# Designing a nanobody against a PAS domain

A phenylalanine sits on a strand beside a helix in our target, a PAS domain-containing protein from Alphaproteobacteria. Our binder, a nanobody, meets this site with its CDR2 and CDR3 loops. Every structure and every shift in binding here is computed, not measured.

Target: MDLPLPLIPHLVVIDVVGSPMDFRCRFWGTWHVQFHGYDQTNKLVSELDPPPYSELLSQQYKHTIKMREPQLFVQRIPVKRDLWAITELSRFPLSNDGETVTNILSVELPFGDTSEVHEYFSGPD

Starting binder: EVQLVESGGGLVQPGGSLRLSCAASGFTISNYRMAWFRQAPGKEREFVAESINRDLDNYGASVVGRFTMSRDDSKNTVYLQMNSLRAEDTAVYYCAAIPSSSRSVDYDYWGQGTLVTVSS

Modelled complex:
């Protein structure tokens, strides 16, 4: 997989960990820090806020592992009633032995205005 | 009884658009993963798009950016908006469904299909 240099800030790498299955953020690109308002490096996906976002990610990672090939998701982040921030995600399953997916590499690209998305990721006040 | 009924197929020129509908009965789509597959003559059935839930869709590489899924819960219907159609999009399009709680990659329920022909 070759990634253009402008896309590296949009990169996330997770490790598949645990039993039951969970995911740990190994690399959290600088665009993601700016987009979310925080750095998720070394945190578990199951512990991310808000809980609907944790589930949204977990669904995507588990699906990518099950399919064993690149997946192209479009997700909607509800920033207001009847208003969503839309992002596209390319998720690539990685394996050391061709049998078990050990990591997922992801590139996320936003569309439109995402200025209000930070409030969604801040969790309940 | 679970049923899926596709409609909206037809003949369209390259670069044109069509909107396919899949009306579901016997279950509430909000509790289901819904998908579109297609099969062109002489080819294997191909994944097109999946609505995992209201906030998450998944697309095949050949259609991403051109096709969009949506849901209308009040009509218990999912749609596939197909834009910038190409000759290689010619196929019978099938709607499929499985409960959201299922961990299967295979779909339990299938419609009869609707034919899309892209030809000049």
């Amino acid at each position: 997989m070759d990634l253009p240099l402008p896309l590296i800030p949009h990169l996330v790498v997770i490790d598949v960990v645990g039993s039951p299955m969970d995911f740990r953020c190994r690399f959290w690109g600088t665009w993601h820090v700016q987009f979310h308002g925080y750095d998720q490096t070394n945190k578990l996906v199951s512990e991310l806020d808000p809980p609907p976002y944790s589930e949204l990610l977990s669904q995507q990672y588990k699906h990518t592992i099950k399919m064993r090939e690149p997946q192209l998701f479009v997700q909607r982040i509800p920033v207001k009633r009847d208003l969503w921030a839309i992002t596209e995600l390319s998720r690539f399953p990685l394996s050391n032995d061709g049998e078990t997916v050990t990591n997922i590499l992801s590139v996320e690209l936003p569309f439109g205005d995402t200025s209000e998305v930070h409030e969604y990721f801040s969790g309940p006040d | 009884e679970v049923q899926l009924v596709e409609s909206g197929g037809g003949l369209v020129q390259p670069g044109g658009s069509l909107r396919l509908s899949c009306a579901a009965s016997g279950f509430t789509i909000s509790n289901y993963r819904m998908a579109w597959f297609r099969q062109a003559p002489g080819k294997e059935r191909e994944f097109v798009a999946e609505s995992i839930n209201r906030d998450l869709d998944n697309y095949g590489a050949s259609v991403v950016g051109r096709f969009t899924m949506s849901r209308d819960d009040s009509k218990n219907t999912v749609y596939l908006q197909m834009n910038s159609l190409r000759a290689e999009d010619t196929a019978v399009y099938y709607c499929a469904a499985i409960p959201s709680s299922s961990r299967s990659v295979d779909y339990d329920y299938w419609g009869q299909g609707t034919l899309v022909t892209v030809s000049s």

Numbering runs sequentially along each chain, without an antibody scheme. The binder's CDR2 pairs backbone to backbone with target Leu72, Val74 and Arg76, and covers the phenylalanine, Phe73. CDR3 lies near target Lys62 and Lys66 on the helix. Each design changes the baseline, the best binder so far, and is judged against it.

## Asp57→Tyr

Problem: Binder Asp57, in CDR2, makes a backbone hydrogen bond with target Val74. Is there any binding benefit from Asp57→Tyr?

Solution: None; it is a predicted liability. No reliable pose emerges. A rigid aromatic ring may fit poorly beside the paired strands, though no contacts are available to show this.

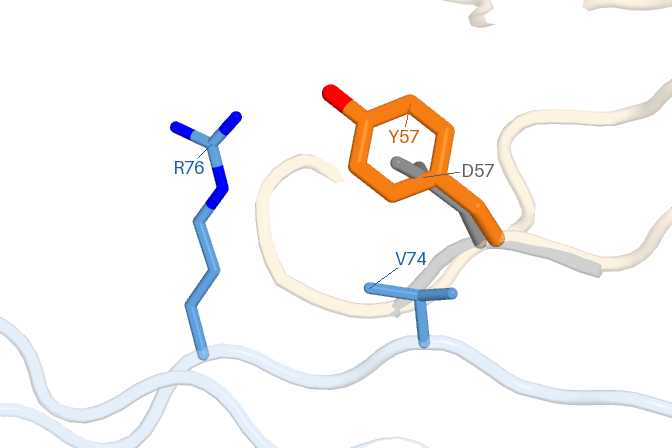
Asp57→Tyr near target Val74 and Arg76, with the old side chain gray, the new one orange and target residues blue. Here and below, any dashes link polar atoms that lie close in one sampled model; the description keeps to bonds found in a majority of the models.

## Leu56→Glu and Asn58→Tyr

Problem: In CDR2, Leu56 rests against target Leu56, Gln60, Phe73 and Gln75. Binder Asn58 touches target Phe73 and hydrogen-bonds to Gln71 and the Leu72 backbone. Would Leu56→Glu with Asn58→Tyr make binding any different?

Solution: Yes, far weaker in the prediction, with no dependable pose. Burying a charge or crowding in a ring could each be costly, and we cannot separate the two.

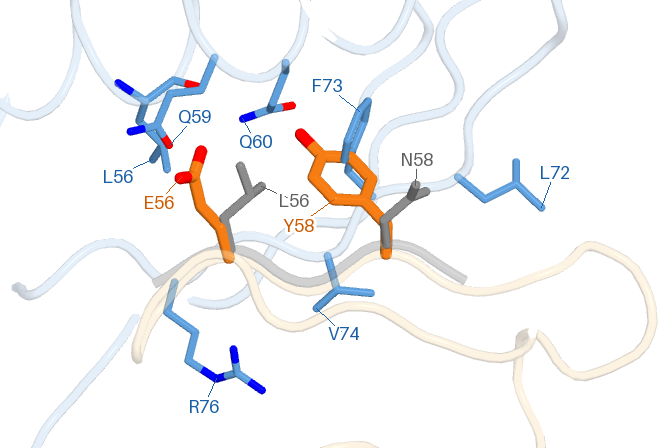
Leu56→Glu and Asn58→Tyr laid onto the earlier pose, near target Leu56, Gln60 and Phe73.

## Asn53→Gln

Problem: Asn53, in CDR2, hydrogen-bonds to target Gln59. Is binding preserved with Asn53→Gln?

Solution: No, predicted binding falls sharply, and the binder cannot be placed with confidence. The same amide on a longer arm may disturb the loop's shape, but that is a guess.

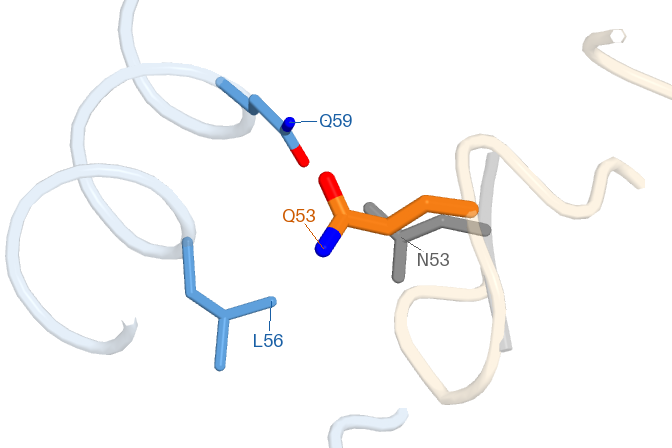
Asn53→Gln laid onto the earlier pose, near target Leu56 and Gln59.

## Arg103→Gly

Problem: Arg103, in CDR3, lies close to target Lys62, and its backbone hydrogen-bonds to target Lys66. Is the interaction likely to be reinforced by Arg103→Gly?

Solution: Yes, likely reinforced. Glycine keeps the backbone bond and removes a positive charge from beside another, which may relieve repulsion in this particular pose. Gly103 joins the baseline.

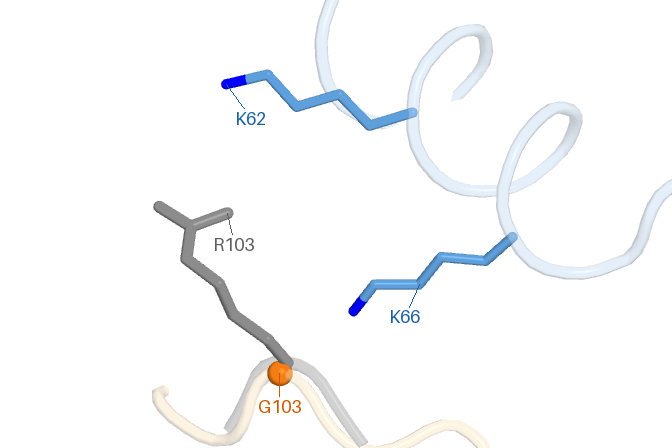
Arg103→Gly near target Lys62 and Lys66.

## Ile52→Val

Problem: Ile52, in CDR2, leans on target Phe73. Could Ile52→Val weaken the interaction?

Solution: Yes, it likely weakens it greatly. The pose shifts, and valine meets target Leu56 instead. A few packing contacts appear elsewhere, but hydrogen bonds to target Gln59, His63 and Arg76 vanish. Valine seems too short to hold the loop against Phe73.

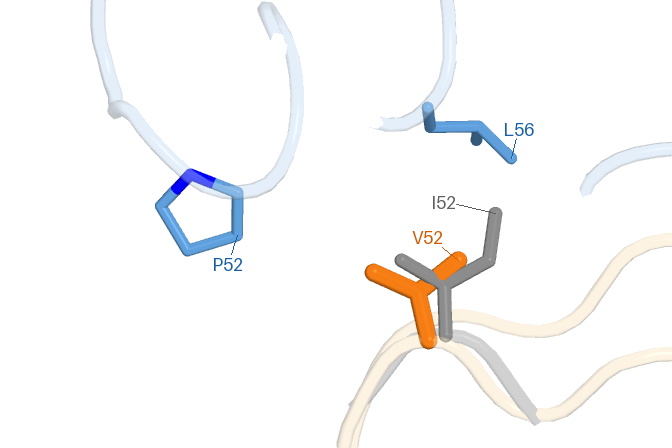
Ile52→Val near target Pro52 and Leu56, with the old binder laid onto the new pose.

## Ile52→Met and Tyr59→Phe

Problem: Ile52 touches target Phe73, while Tyr59, also in CDR2, pairs with the backbone of target Leu72 and rests on Val74. Any binding benefit from Ile52→Met with Tyr59→Phe?

Solution: Yes, a predicted benefit. Met52 reaches target His63 as well as Phe73, and Phe59 keeps the tyrosine's contacts. Binder Glu50 loses its bond to target His63, and binder Val105 leaves target Met67. Methionine's flexible reach may help, but this design cannot divide the credit. Both changes enter the baseline.

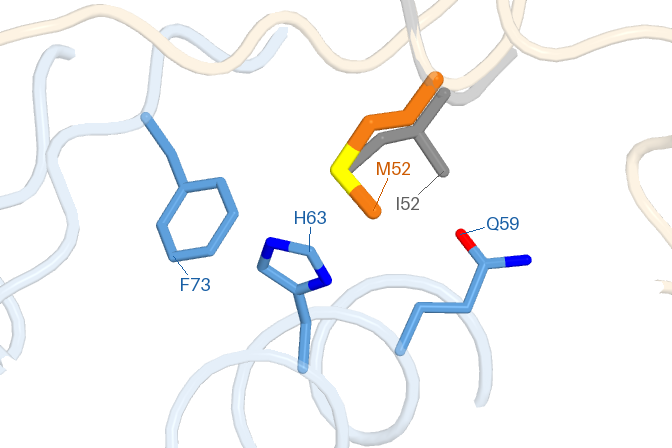
Ile52→Met near target Gln59, His63 and Phe73.

## Asp57→Arg

Problem: Besides its backbone bond to target Val74, Asp57 now forms a salt bridge with target Arg76. Would Asp57→Arg make binding any different?

Solution: No, essentially no different in the prediction. In a shifted pose, arginine loses the bridge but keeps the Val74 bond, hydrogen-bonds to the backbone of target Tyr120 and lies against Phe121. Gains and losses, here and elsewhere, may cancel. Asp57 stays.

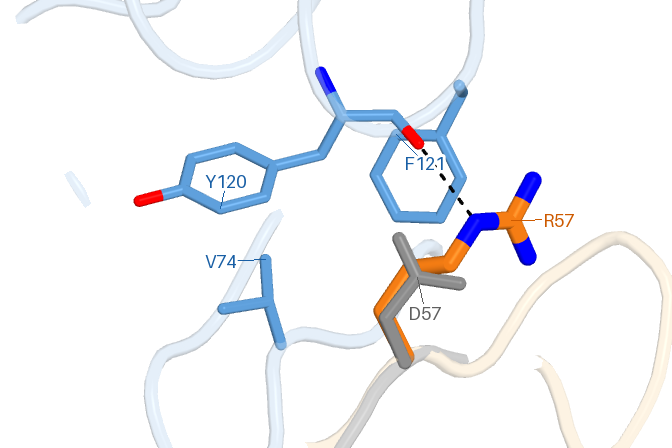
Asp57→Arg near target Val74, Tyr120 and Phe121, with the old binder laid onto the new pose.

## Asn58→Val

Problem: Asn58 hydrogen-bonds to target Gln71 and the Leu72 backbone, and touches Phe73. Is binding preserved with Asn58→Val?

Solution: Preserved and improved, the prediction says. Valine packs against target His63 and Phe73. The pose shifts, bringing binder framework residue Phe47 onto target His63 and Met67, while Met52 trades target His63 for Gln60 and binder Asn53 releases target Gln59. A compact, strand-favoring hydrophobic residue seems worth more here than the lost hydrogen bonds. Val58 joins the baseline.

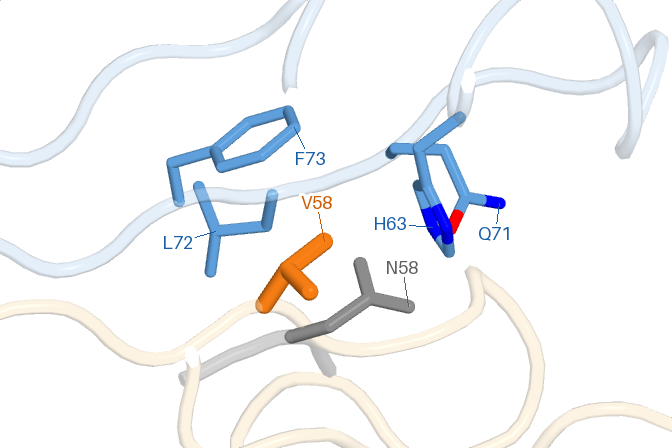
Asn58→Val near target His63, Gln71, Leu72 and Phe73.

## Val105→Pro

Problem: Val105, in CDR3, lies against target Lys62 and Lys66, with a backbone bond to the latter. Is the interaction likely to be reinforced by Val105→Pro?

Solution: No, likely left as is. Proline keeps the backbone bond, but the packing goes, as does the salt bridge from binder Asp106 to target Lys66. Those contacts may contribute little. Val105 stays.

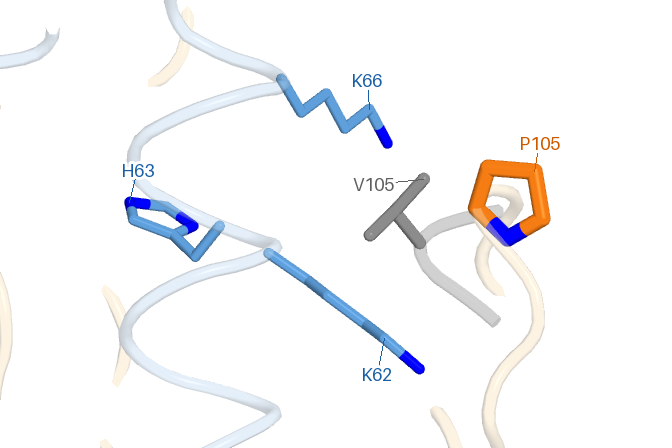
Val105→Pro near target Lys62, His63 and Lys66.

## Met52→Asn

Problem: Met52 now spans target Gln59, Gln60 and Phe73. Could Met52→Asn weaken the interaction?

Solution: Yes, it likely weakens it severely. Asparagine only grazes target Leu56, the pose moves, and the binder loses backbone bonds to target Arg76 and Gln59. A short, polar side chain probably cannot fill this space between helix and strand.

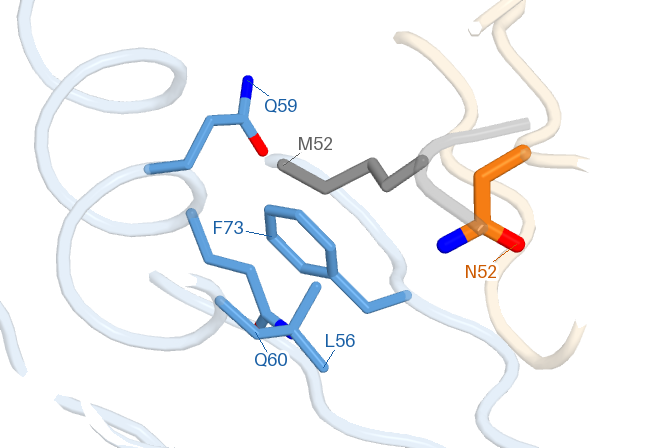
Met52→Asn near target Leu56, Gln59, Gln60 and Phe73.

## Arg33→Ser and Ser102→Pro

Problem: Arg33, in CDR1, brushes target Gln59, to which Ser102 in CDR3 makes a backbone bond. Any binding benefit from Arg33→Ser with Ser102→Pro?

Solution: No predicted benefit, and no harm. Ser33 makes no lasting contact, and Pro102 rests on target Glu55. Binder Val58 gains target Gln71, while contacts with target Arg76 and Lys62 are lost. These may be minor or offsetting effects, and neither change is kept.

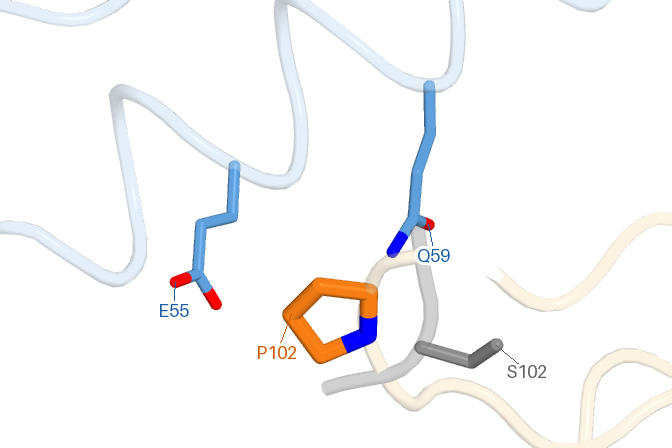
Ser102→Pro near target Glu55 and Gln59.

## Ser101→Asn

Problem: Ser101, in CDR3, has only slight contact with target Gln59. Would Ser101→Asn make binding any different?

Solution: No, predicted binding is essentially the same. Asparagine skims Gln59 just as lightly, so the swap probably alters little at the interface. Ser101 stays.

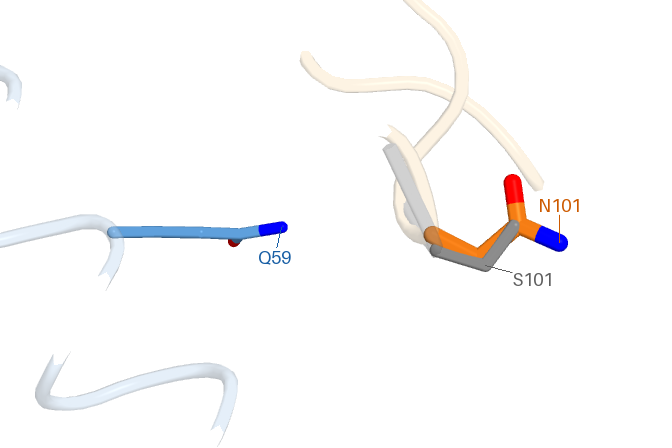
Ser101→Asn near target Gln59.

## Val58→Asn and Gly103→Arg

Problem: Val58 packs against target His63 and Phe73, and Gly103 now just grazes target Lys62. Is binding preserved when Val58→Asn and Gly103→Arg restore the starting residues?

Solution: No, it is predicted to drop steeply. Asn58 touches target Phe73 and hydrogen-bonds to His63 and the Leu72 backbone. Arg103 meets target Glu55 but again lies near Lys62, and binder Arg54 loses its backbone bond to target Arg76. Poorer hydrophobic packing, repulsion or both could be responsible.

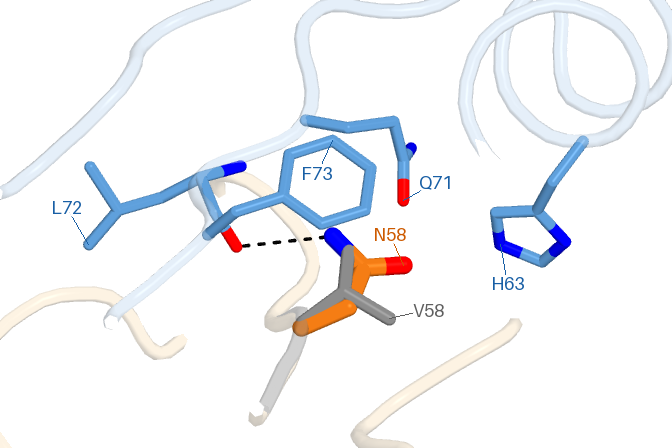
Val58→Asn near target His63, Gln71, Leu72 and Phe73.

## Phe59→Tyr

Problem: Phe59 pairs with the backbone of target Leu72 and rests on Val74. Is the interaction likely to be reinforced by Phe59→Tyr?

Solution: No, likely left as is. Tyrosine makes the same contacts, although binder Arg54 and Asp57 lose their links to target Arg76. The hydroxyl seems unimportant, which suggests that Met52 drove the earlier joint gain. Phe59 stays.

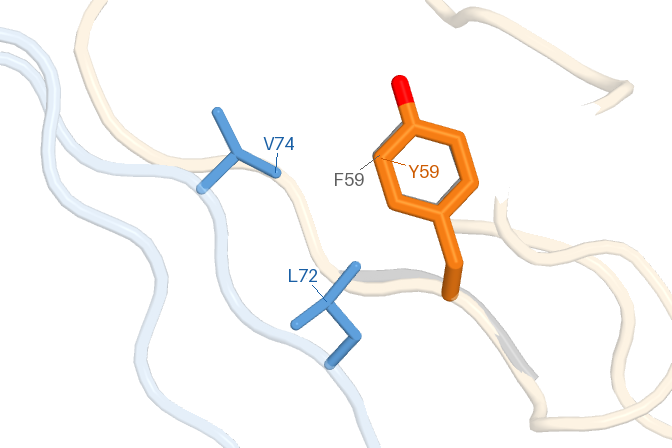
Phe59→Tyr near target Leu72 and Val74.

## Met52→Leu

Problem: Met52 lies against target Gln59, Gln60 and Phe73. Could Met52→Leu weaken the interaction?

Solution: Yes, it likely weakens it. Leucine settles on target Leu56 instead, and binder Arg54 and Asp57 let go of target Arg76. Hydrophobicity alone appears insufficient: like valine and asparagine, leucine misses Phe73, which isoleucine and methionine both reach.

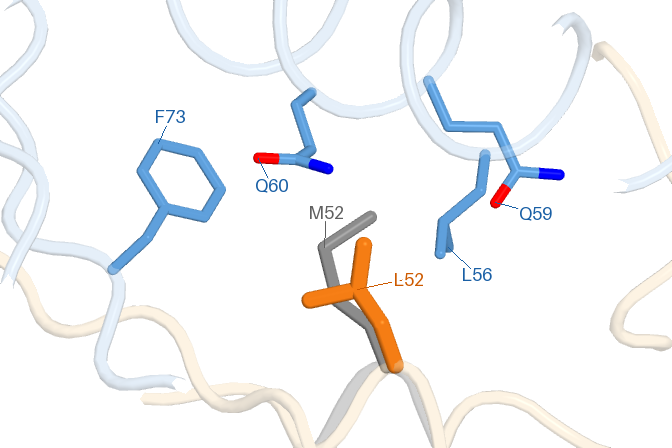
Met52→Leu near target Leu56, Gln59, Gln60 and Phe73.

## Gly103→Arg

Problem: Gly103 lies at the fringe of target Lys62. Any binding benefit from Gly103→Arg alone?

Solution: No benefit and no harm are predicted. Arginine only brushes target Glu55 and Lys62, so glycine's earlier advantage seems to depend on the surrounding design. This also points to Val58→Asn as the main cost in the double reversal. Gly103 stays.

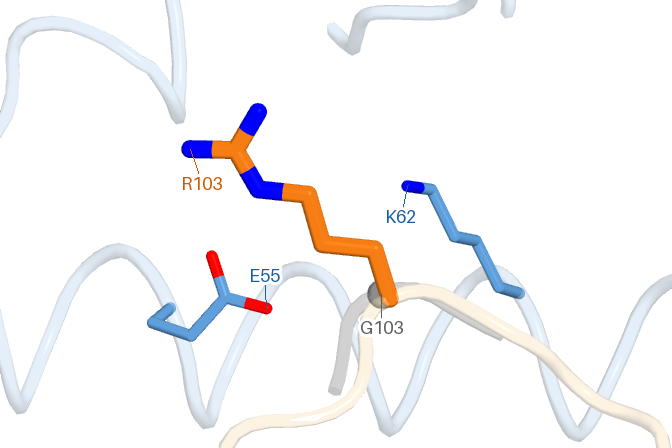
Gly103→Arg near target Glu55 and Lys62.

## Ser101→Arg

Problem: Ser101 makes only glancing contact with target Gln59. Would Ser101→Arg make binding any different?

Solution: No, essentially no different in the prediction, even though arginine forms a salt bridge with target Glu55. At the interface's edge, water may compete well enough to cancel the gain. The baseline stands.

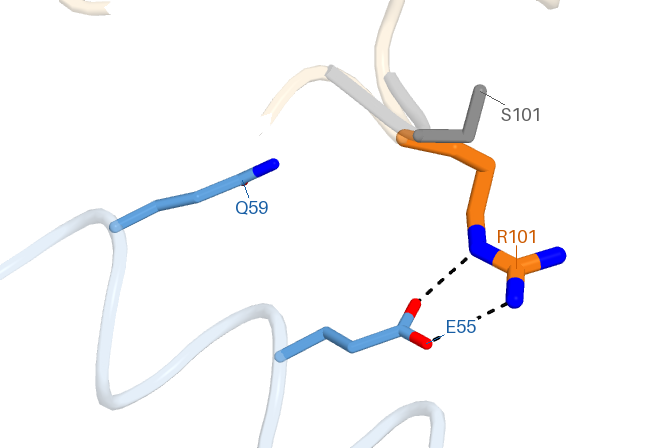
Ser101→Arg near target Glu55 and Gln59.

## Ser101→His

Problem: The baseline's Ser101 still sits loosely by target Gln59. Is binding preserved with Ser101→His?

Solution: Yes, essentially preserved in the prediction. Histidine hydrogen-bonds to target Glu55, and binder Asp55 gains contact with target Trp84. These peripheral contacts apparently add little, and Ser101 stays.

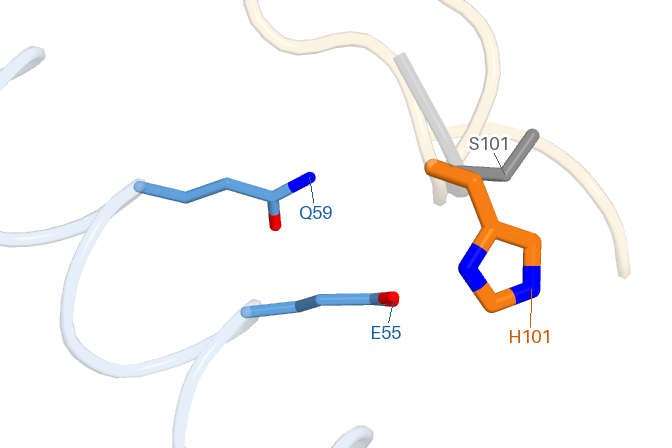
Ser101→His near target Glu55 and Gln59.

## What this target wants

The best design carries Ile52→Met, Asn58→Val, Tyr59→Phe and Arg103→Gly. Its modelled interface is confident, and it is predicted to bind far better than the starting nanobody.

Final binder: EVQLVESGGGLVQPGGSLRLSCAASGFTISNYRMAWFRQAPGKEREFVAESMNRDLDVFGASVVGRFTMSRDDSKNTVYLQMNSLRAEDTAVYYCAAIPSSSGSVDYDYWGQGTLVTVSS

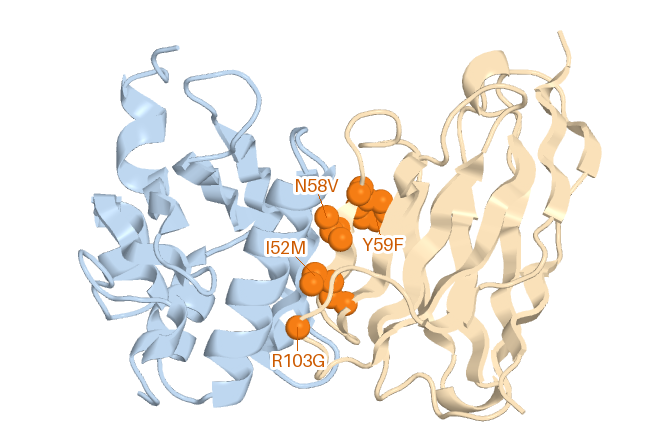
The whole final complex, with the target pale blue, the binder pale orange and side chains that differ from the start as orange spheres.

The predictions favor a CDR2 that pairs with the target's strand through the backbones of binder residues 55, 57 and 59, and surrounds target Phe73 with hydrophobic side chains. Binder position 52 does best with long, flexible methionine, and position 58 with compact valine. Binder Leu56 shares this patch and is worth keeping, though it is never changed alone. Either phenylalanine or tyrosine serves at binder position 59.

CDR3 meets target Gln59, Lys62 and Lys66 and is more forgiving. Glycine at binder position 103 helps in one setting and is neutral in another, while new polar bonds from position 101 to target Glu55 bring no predicted gain.

The predictions argue against valine, leucine or asparagine at binder position 52, glutamine at 53, tyrosine at 57, a return to asparagine at 58, and Glu56 combined with Tyr58. Above all, they favor close hydrophobic fit around target Phe73 over extra polar contacts at the rim.